# Fitting a nanobody along the strand of a Halorubellus protein

A phenylalanine stands out on one face of the halobacterial output domain-containing protein from Halorubellus. It is the only aromatic residue in the site considered here, and it belongs to a strand that runs beside a short helix. This post follows a 120-residue nanobody through a series of mutations against that site. All structures and binding outcomes were predicted by computer, and none was measured.

The target sequence: MNAPSFEPTFDADDGRYHLECSWDGRDQPGLVVIQAVADVLGRDPLDLEPLQATVDVDALTKLLTRHETPSLLVTFEYADATVTIDRSGSVTIDPD

The starting nanobody: QVQLQESGGGLVQAGGSLRLSCAASGSISSDDAMGWYRQAPGKQRELVAAISSKRVTIYANSVKGRFTISRDNAANTVYLQMNSLKPEDTAVYYCNVDDDIFLEGENSYWGQGTQVTVSS

In silico complex, binder last:
Amino acid sequence: MNAPSFEPTFDADDGRYHLECSWDGRDQPGLVVIQAVADVLGRDPLDLEPLQATVDVDALTKLLTRHETPSLLVTFEYADATVTIDRSGSVTIDPD
Amino acid sequence: QVQLQESGGGLVQAGGSLRLSCAASGSISSDDAMGWYRQAPGKQRELVAAISSKRVTIYANSVKGRFTISRDNAANTVYLQMNSLKPEDTAVYYCNVDDDIFLEGENSYWGQGTQVTVSS
Repeated sequence: MNAPSFEPTFDADDGRYHLECSWDGRDQPGLVVIQAVADVLGRDPLDLEPLQATVDVDALTKLLTRHETPSLLVTFEYADATVTIDRSGSVTIDPD
Repeated sequence: QVQLQESGGGLVQAGGSLRLSCAASGSISSDDAMGWYRQAPGKQRELVAAISSKRVTIYANSVKGRFTISRDNAANTVYLQMNSLKPEDTAVYYCNVDDDIFLEGENSYWGQGTQVTVSS
């Protein structure tokens, strides 16, 4: 089955991969993180470690999708990458 | 019961740096988040930064790239390195321990605050 592809774009100015998502348009933050990191690393998403071991996925989703929370940036290490994600839908991936 | 002791505030010129520290004593869960809020006169208290014991970090957009949060789990101490300070960073900074990294927990502890004043 072909899952939706989240293909981050490399930005030569900062040396990182970037993706723009819509949390109010049904993109699920946990799924986006797993698939985007897998794409950047060239790995099968099913072979990555569970995201839940790094971050509480339900809490992250609530923070990113609930109205009237402040503009915040969340950063964590997942698999072999550093992920930064915010409410605007910006996802940044910096591979180790 | 958790007791919090902040230090490191003061007066600094714009463009300068300060490092805040907050040591926690008492019973802290391994899942507790530590962080910093600030409150300027006449404004609501706002989150500046938070960090979990697993090094998940949250920053307010207004401090991105200028402030860095870190923690020493063995010492139950959280640090906030504040670089490129601006007059709008002037506030009382409060240390916080919360049982939820996203600060929606029912057990939240606060320090007495340390004043940071940034002159132009």

Residues are numbered sequentially along each chain, without an antibody numbering scheme. In the starting model, the nanobody's CDR2 lay along the target's strand, with backbone hydrogen bonds from binder T57 to target T75 and from binder Y59 to target L73. Framework residue N61 continued the pairing with the target's S71, while CDR3 reached over to the helix and the loop after it.

Each step mutated the best design so far, called the reference, and was compared with it.

## CDR2 along the strand

The first step was I58->V, at a binder residue that rested against the target's L72 and V74. Once this mutation was made, the predicted interaction stayed about as strong as before, and the reference was unchanged. Valine reached the same target residues, suggesting that a slightly smaller branched hydrocarbon could cover this greasy patch. Elsewhere, the salt bridge between binder E104 and target R66 disappeared at no evident cost.

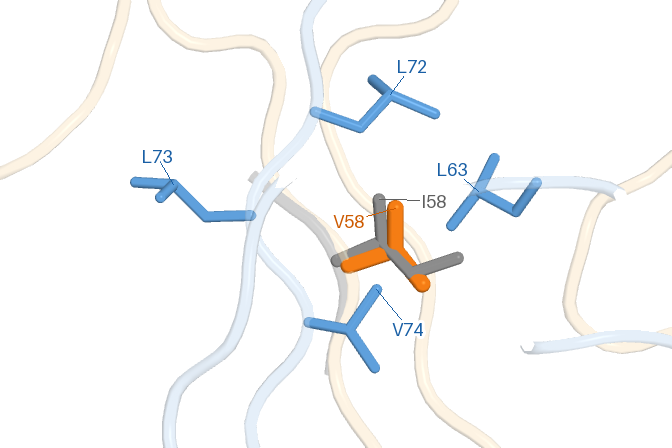
The I58->V mutation beside target L63, L72, L73 and V74, with the old side chain in gray, the new one in orange and the target's residues in blue. Each close-up shows one of several predicted models, with close polar atoms joined by dashes; a bond that most other predictions lack is treated as absent in the text.

Next came I58->R with Y59->R, replacing that isoleucine and the tyrosine whose backbone paired with target L73. Predicted binding worsened, and the pair was dropped. R58 touched the target's L63 and L72 but no longer V74, while R59 kept the backbone bond and leaned on L73. The E104 salt bridge was again missing. Placing charges among hydrophobic side chains was a plausible cost, though neither arginine could be blamed individually.

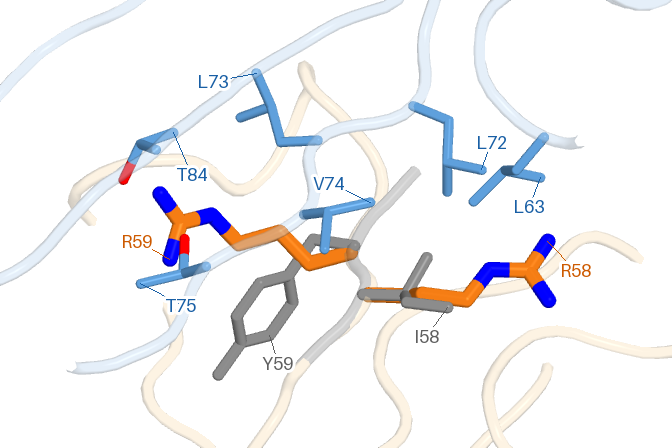
I58->R and Y59->R, with target L63, L72, L73, V74 and T75 nearby.

V56->K and T57->W moved further along the strand. The binder's valine had sat against target F76, and its threonine had made the backbone bond to T75. This variant was predicted to bind far less tightly than the reference and was discarded. The model could not place it on the target with any certainty, so there were no reliable contacts to read. Either a charge beside F76 or a bulky ring at the strand pairing might have been responsible.

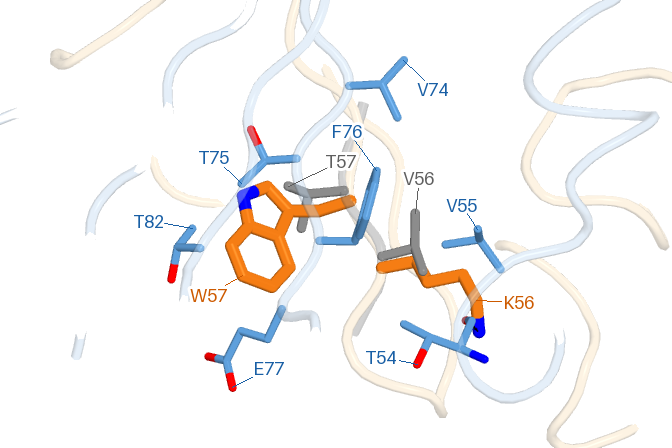
V56->K and T57->W near target V55, V74, T75, F76 and E77.

## CDR3, the helix and its loop

E104->D shortened the binder's glutamate that formed the salt bridge with target R66. With this mutation applied, binding was expected to persist about unchanged, so the reference stayed. Aspartate had the same charge but less reach, and it made no lasting contact with the target. The bridge apparently contributed little, as is common for charge pairs exposed to water.

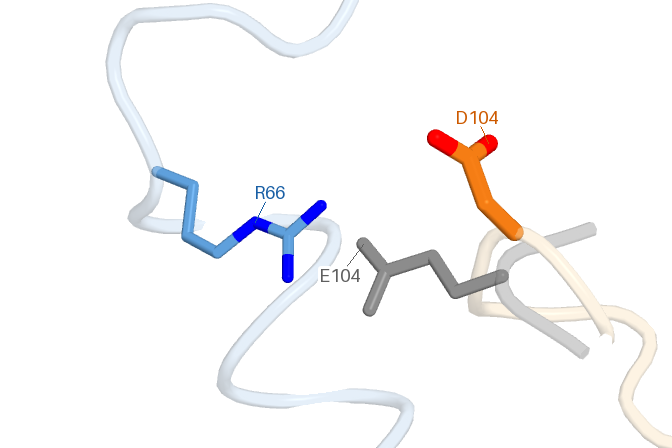
E104->D and the target's R66.

F102->V removed the binder's aromatic ring from the target's A59, L60 and L63. Relative to the reference, the result was an equivalent binder in the prediction, and it was not kept. Valine touched only A59, which suggested that broad coverage of the helix was not essential in this background.

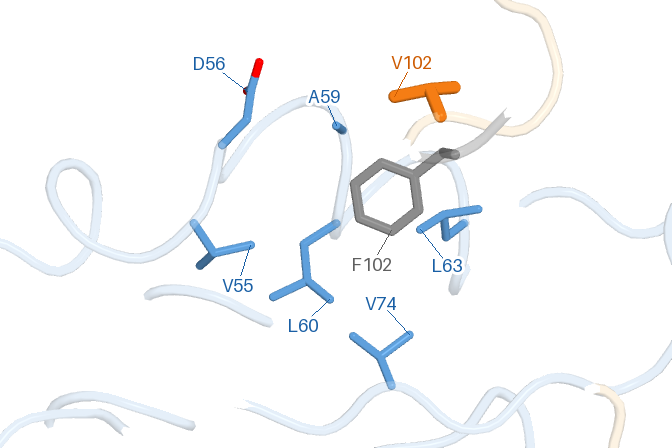
F102->V among target V55, D56, A59, L60, L63 and V74.

## Around the hydrophobic patch

S52->T added a methyl group to a CDR2 residue that had no consistent contact with the target. Once it was in place, the predicted interaction strengthened, and this design became the reference. Threonine stayed clear of the target too, so its contacts did not explain the gain. Its branched side chain may have steadied the shape of CDR2.

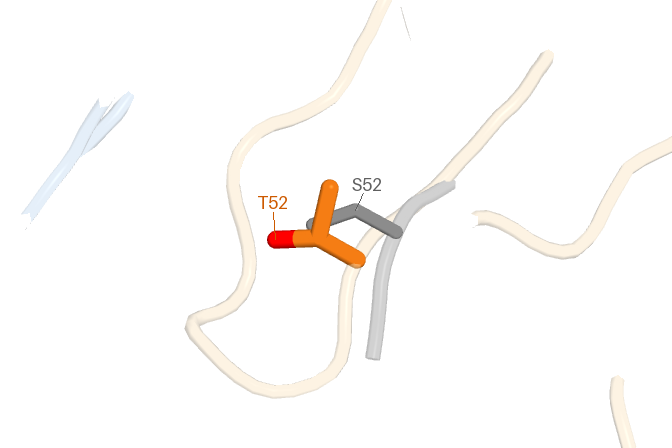
S52->T, with no target residue close enough to be drawn.

The following step combined I58->E with F102->V. In the new reference, the binder's I58 still lay against target L72 and V74, while its F102 touched V55, A59, L60, L63 and V74. Predicted binding deteriorated sharply, and both mutations were left behind. No dependable arrangement of the complex emerged. Since F102->V had been tolerated earlier, the likelier culprit was a carboxylate facing the hydrophobic patch, although the background had changed and the mutations may have compounded each other.

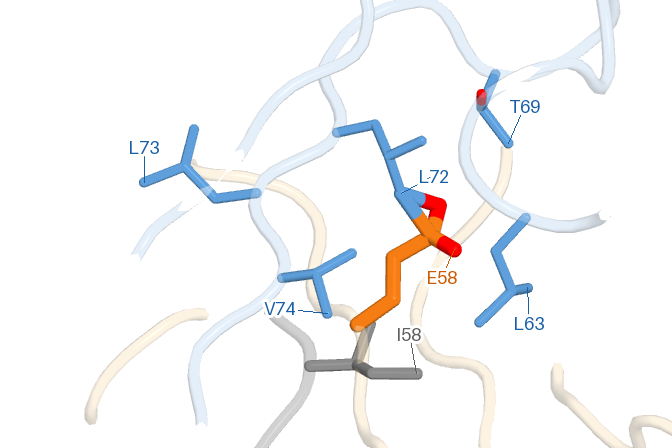
I58->E, from this pair of mutations, beside target L63, L72, L73 and V74.

E104->A removed the binder's charge opposite target R66 altogether. The alanine variant was computed to bind about as tightly as the reference, which remained in place. A104 did not hold on to any target residue. Together with the aspartate result, this suggested that the salt bridge was dispensable.

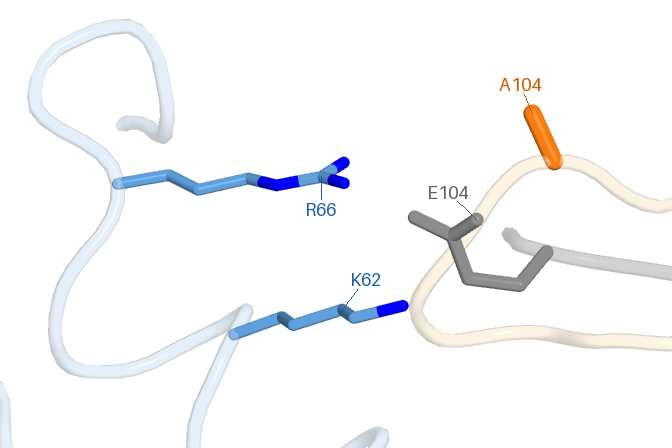
E104->A near target K62 and R66.

V56->W put the largest side chain at a binder position that nestled against target V55 and F76. With tryptophan there, binding was expected to weaken greatly, and the mutation was rejected. Yet the ring touched a wider area, spanning the target's V55, A59, L60, L63, V74 and F76. The binder's I58 also gained contact with target L63, while F102 lost A59. Tryptophan seemed to have intruded on space used by CDR3 and disturbed the fit. More contact did not mean better predicted binding.

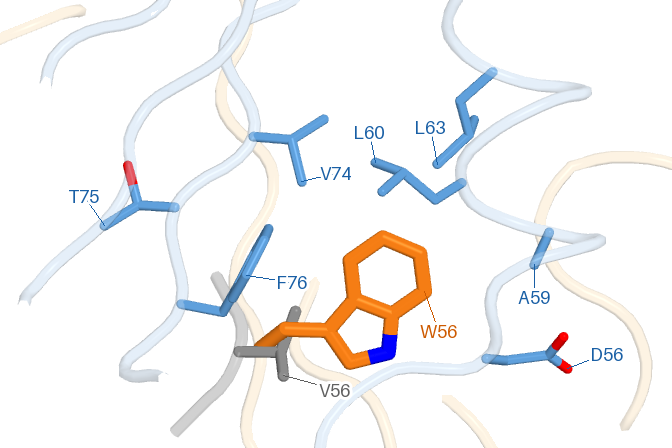
V56->W among target A59, L60, L63, V74 and F76.

V56->S and I58->Y changed both of the binder's branched hydrophobic residues along the strand, the first facing target V55 and F76 and the second L72 and V74. Relative to the reference, they made a much poorer binder in the model and were not retained. The nanobody's position on the target became uncertain. Serine may have offered too little hydrophobic surface, tyrosine may have been too bulky, or both.

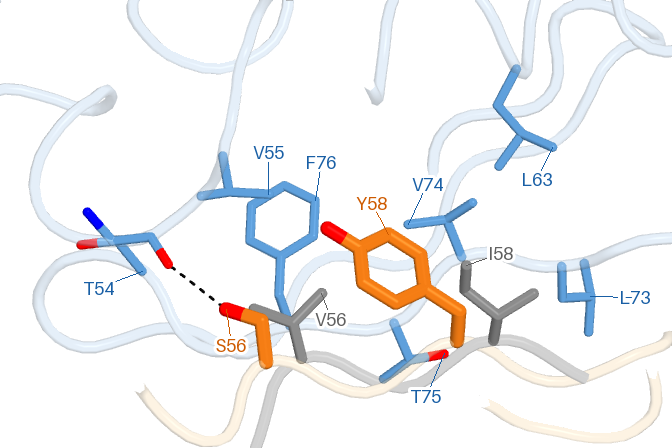
V56->S and I58->Y near target V55, L63, L73, V74 and F76.

## The strand and the helix together

Y59->F and F102->L were then tried together. The binder's Y59 had paired through its backbone with target L73, and F102 had spread over V55, A59, L60, L63 and V74. Once both were made, the modelled interaction grew stronger, and the pair was carried into a new reference. F59 preserved the backbone bond, while L102 settled against the helix at A59, K62 and L63. Leucine may have suited the helix surface, or losing the tyrosine hydroxyl may have helped beside L73, but the step did not separate the two.

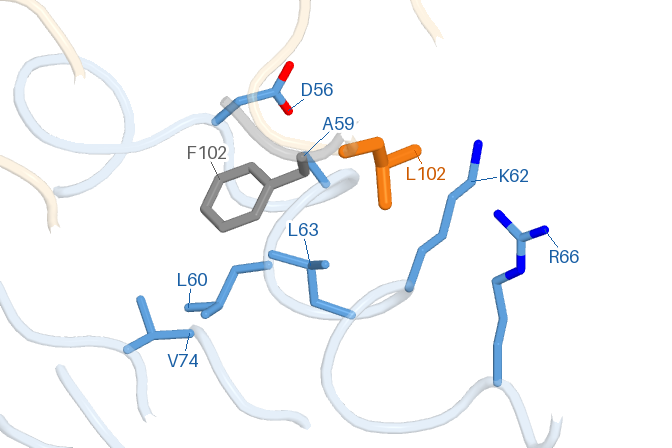
F102->L, from this pair of mutations, with target A59, L60, K62, L63 and V74.

T57->I came with L102->F, changing the binder residue that paired with target T75 and restoring the ring where leucine had met A59, K62 and L63. Predicted binding held roughly level, so the reference kept its threonine and leucine. I57 maintained the backbone bond and added side-chain contact with T75, the binder's F59 came to rest on L73, and F102 touched only L63. Gains along the strand could have offset a loss at the helix, or neither mutation may have mattered much.

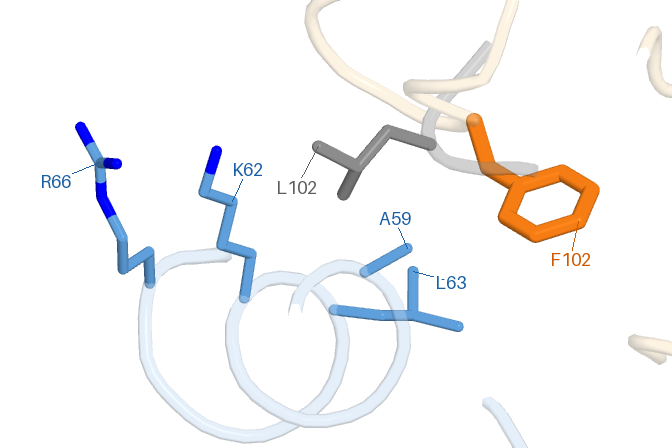
L102->F, from this pair of mutations, beside target A59, K62, L63 and R66.

## The length of CDR2 and its neighbors

K54->Y and I58->F introduced two aromatic rings. The binder's lysine had donated a hydrogen bond to the backbone of target A53, and its isoleucine had covered L72 and V74. The variant was predicted to bind much more weakly than the reference and was set aside. The model found no convincing way to dock it. Losing the lysine's bond or crowding the patch at position 58 could each have accounted for that.

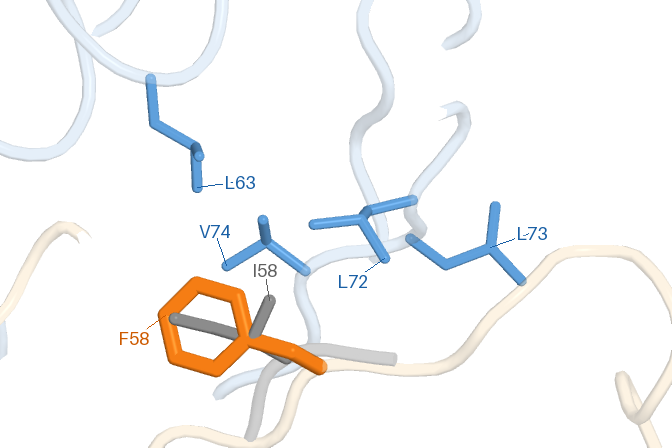
I58->F, from this pair of mutations, near target L63, L72, L73 and V74.

K54->W and F59->W replaced the same lysine, along with the phenylalanine whose backbone paired with target L73. With both applied, the interaction was expected to weaken severely, and the reference stood. W54 lost the bond to A53 and only grazed target T54. W59 kept its backbone bond, lay against L73 and added a hydrogen bond to T75. Those reasonable contacts pointed suspicion toward position 54, though K54 was never mutated alone.

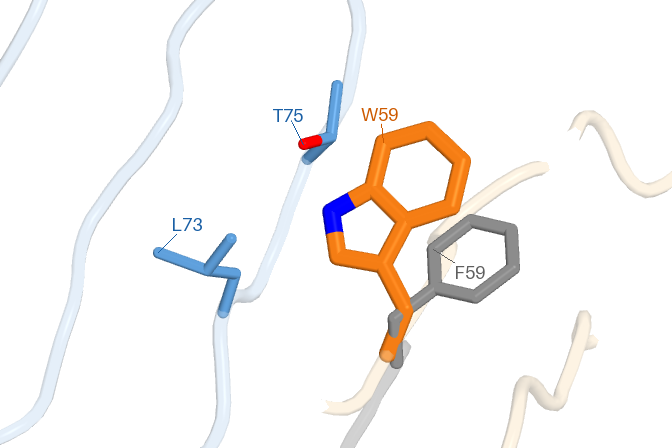
F59->W, from this pair of mutations, with target L73 and T75.

V56->Y was paired with D100->A. The binder's valine had fitted against target V55 and F76, while its CDR3 aspartate had sat near the like charge of target D56. Relative to the reference, this was a far poorer binder by prediction, and it went no further. The complex had no trustworthy geometry. Removing a repulsion would ordinarily help, so the bulky ring at position 56 was the likelier problem, echoing the tryptophan result.

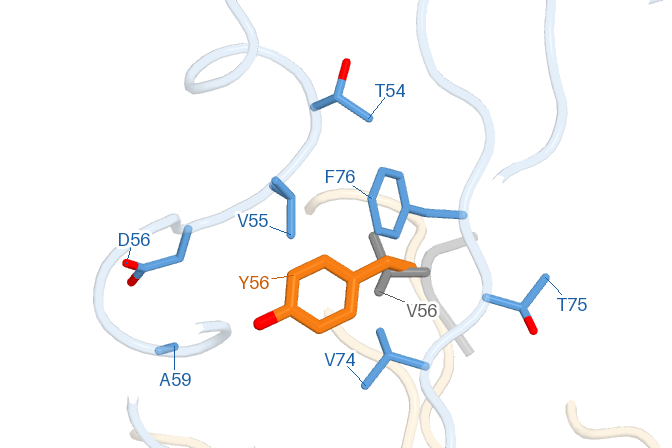
V56->Y, from this pair of mutations, among target V55, D56, A59, V74 and F76.

V56->R and D100->T revisited the same binder positions, one against target V55 and F76 and the other near D56. Once they were made, the predicted interaction was badly undermined, and they too were dropped. Again the nanobody could not be placed reliably. A long, charged arginine seemed ill suited to the spot that valine had filled, and any benefit from removing the aspartate could not be judged.

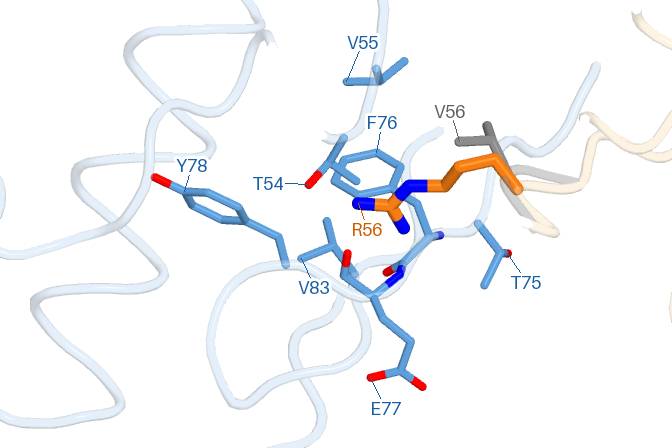
V56->R, with the variant laid onto the earlier design's pose, near target V55, T75, F76 and E77.

R55->P and T57->L flanked that valine. The binder's arginine had only brushed target T75 and F76, and its threonine had supplied the backbone bond to T75. Predicted binding improved, making this the new reference. P55 skimmed T75, F76 and E77, and L57 kept the backbone bond. Further along, binder F59 gained contact with target L73, and binder N61 met L72 as binder L47 left it. Proline may have stiffened the turn leading into the strand, or leucine may have helped the strand settle, but neither was tested alone.

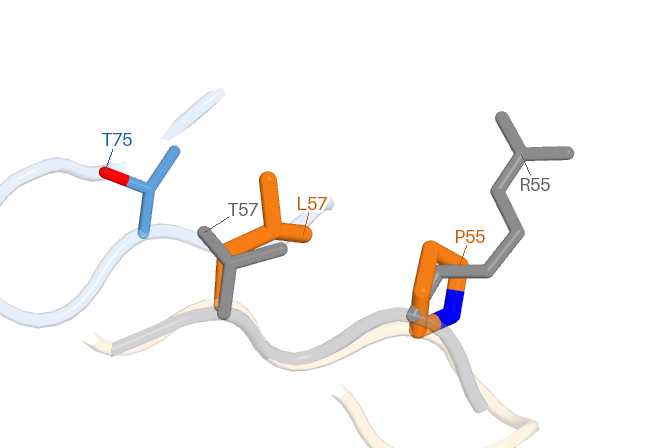
R55->P and T57->L beside target T75.

L57->D and F59->R put charges at the binder positions paired with target T75 and L73, where F59 had also leaned on the L73 side chain. This variant was computed to bind less tightly than the reference and was not adopted. Both backbone bonds survived, and D57 touched T75, but R59 lacked the side-chain contact with L73 and binder V56 came away from F76. The charges may have loosened the hydrophobic fit even with the strands still paired.

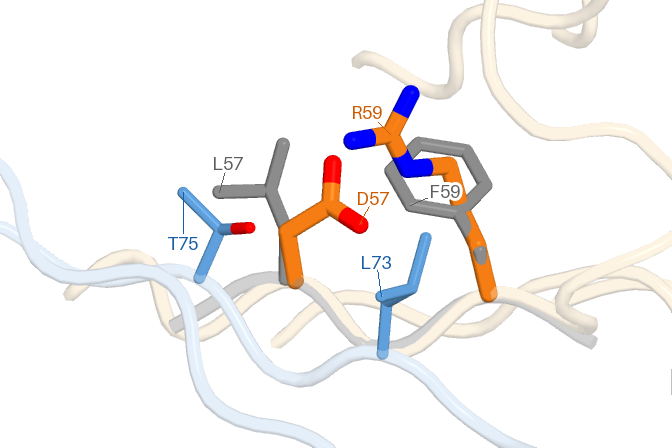
L57->D and F59->R with target L73 and T75.

## What this target wants from a binder

The best design overall carried S52->T, R55->P, T57->L, Y59->F and F102->L. It was predicted to bind far better than the starting nanobody, with a confidently modelled interface.

Its sequence: QVQLQESGGGLVQAGGSLRLSCAASGSISSDDAMGWYRQAPGKQRELVAAITSKPVLIFANSVKGRFTISRDNAANTVYLQMNSLKPEDTAVYYCNVDDDILLEGENSYWGQGTQVTVSS

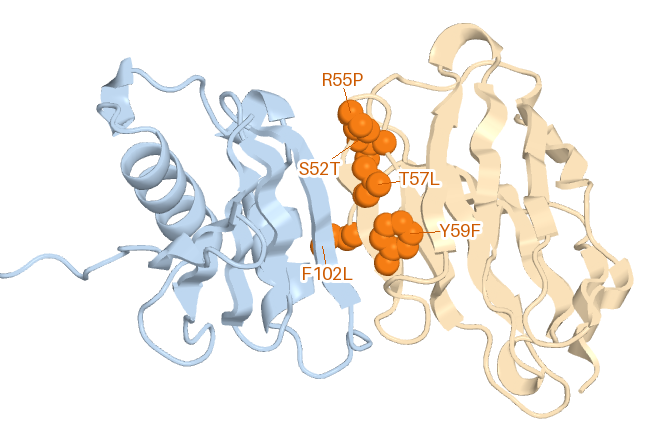
The whole final complex, with the target in pale blue, the binder in pale orange and the side chains that differ from the start as orange spheres.

The predictions favored an interface built on backbone pairing, with binder positions 57, 59 and 61 bonded to target T75, L73 and S71. Compact, branched hydrophobic residues supported it: valine at 56 against target V55 and F76, and isoleucine or valine at 58 against L72 and V74. Every variant with an aromatic, charged or polar residue at either position had weaker predicted binding, although only V56->W showed this in isolation.

Around that core, the models favored threonine at 52, the combination of proline at 55 and leucine at 57, and phenylalanine at 59 together with leucine at 102. Position 102 accepted hydrophobic side chains of several sizes against the target's helix. K54 appeared worth keeping for its bond to target A53, whereas the salt bridge from E104 to target R66 appeared optional. Above all, the predictions argued against adding charge along the paired strand or bulk at positions 56 and 58, however much extra surface a larger side chain might touch.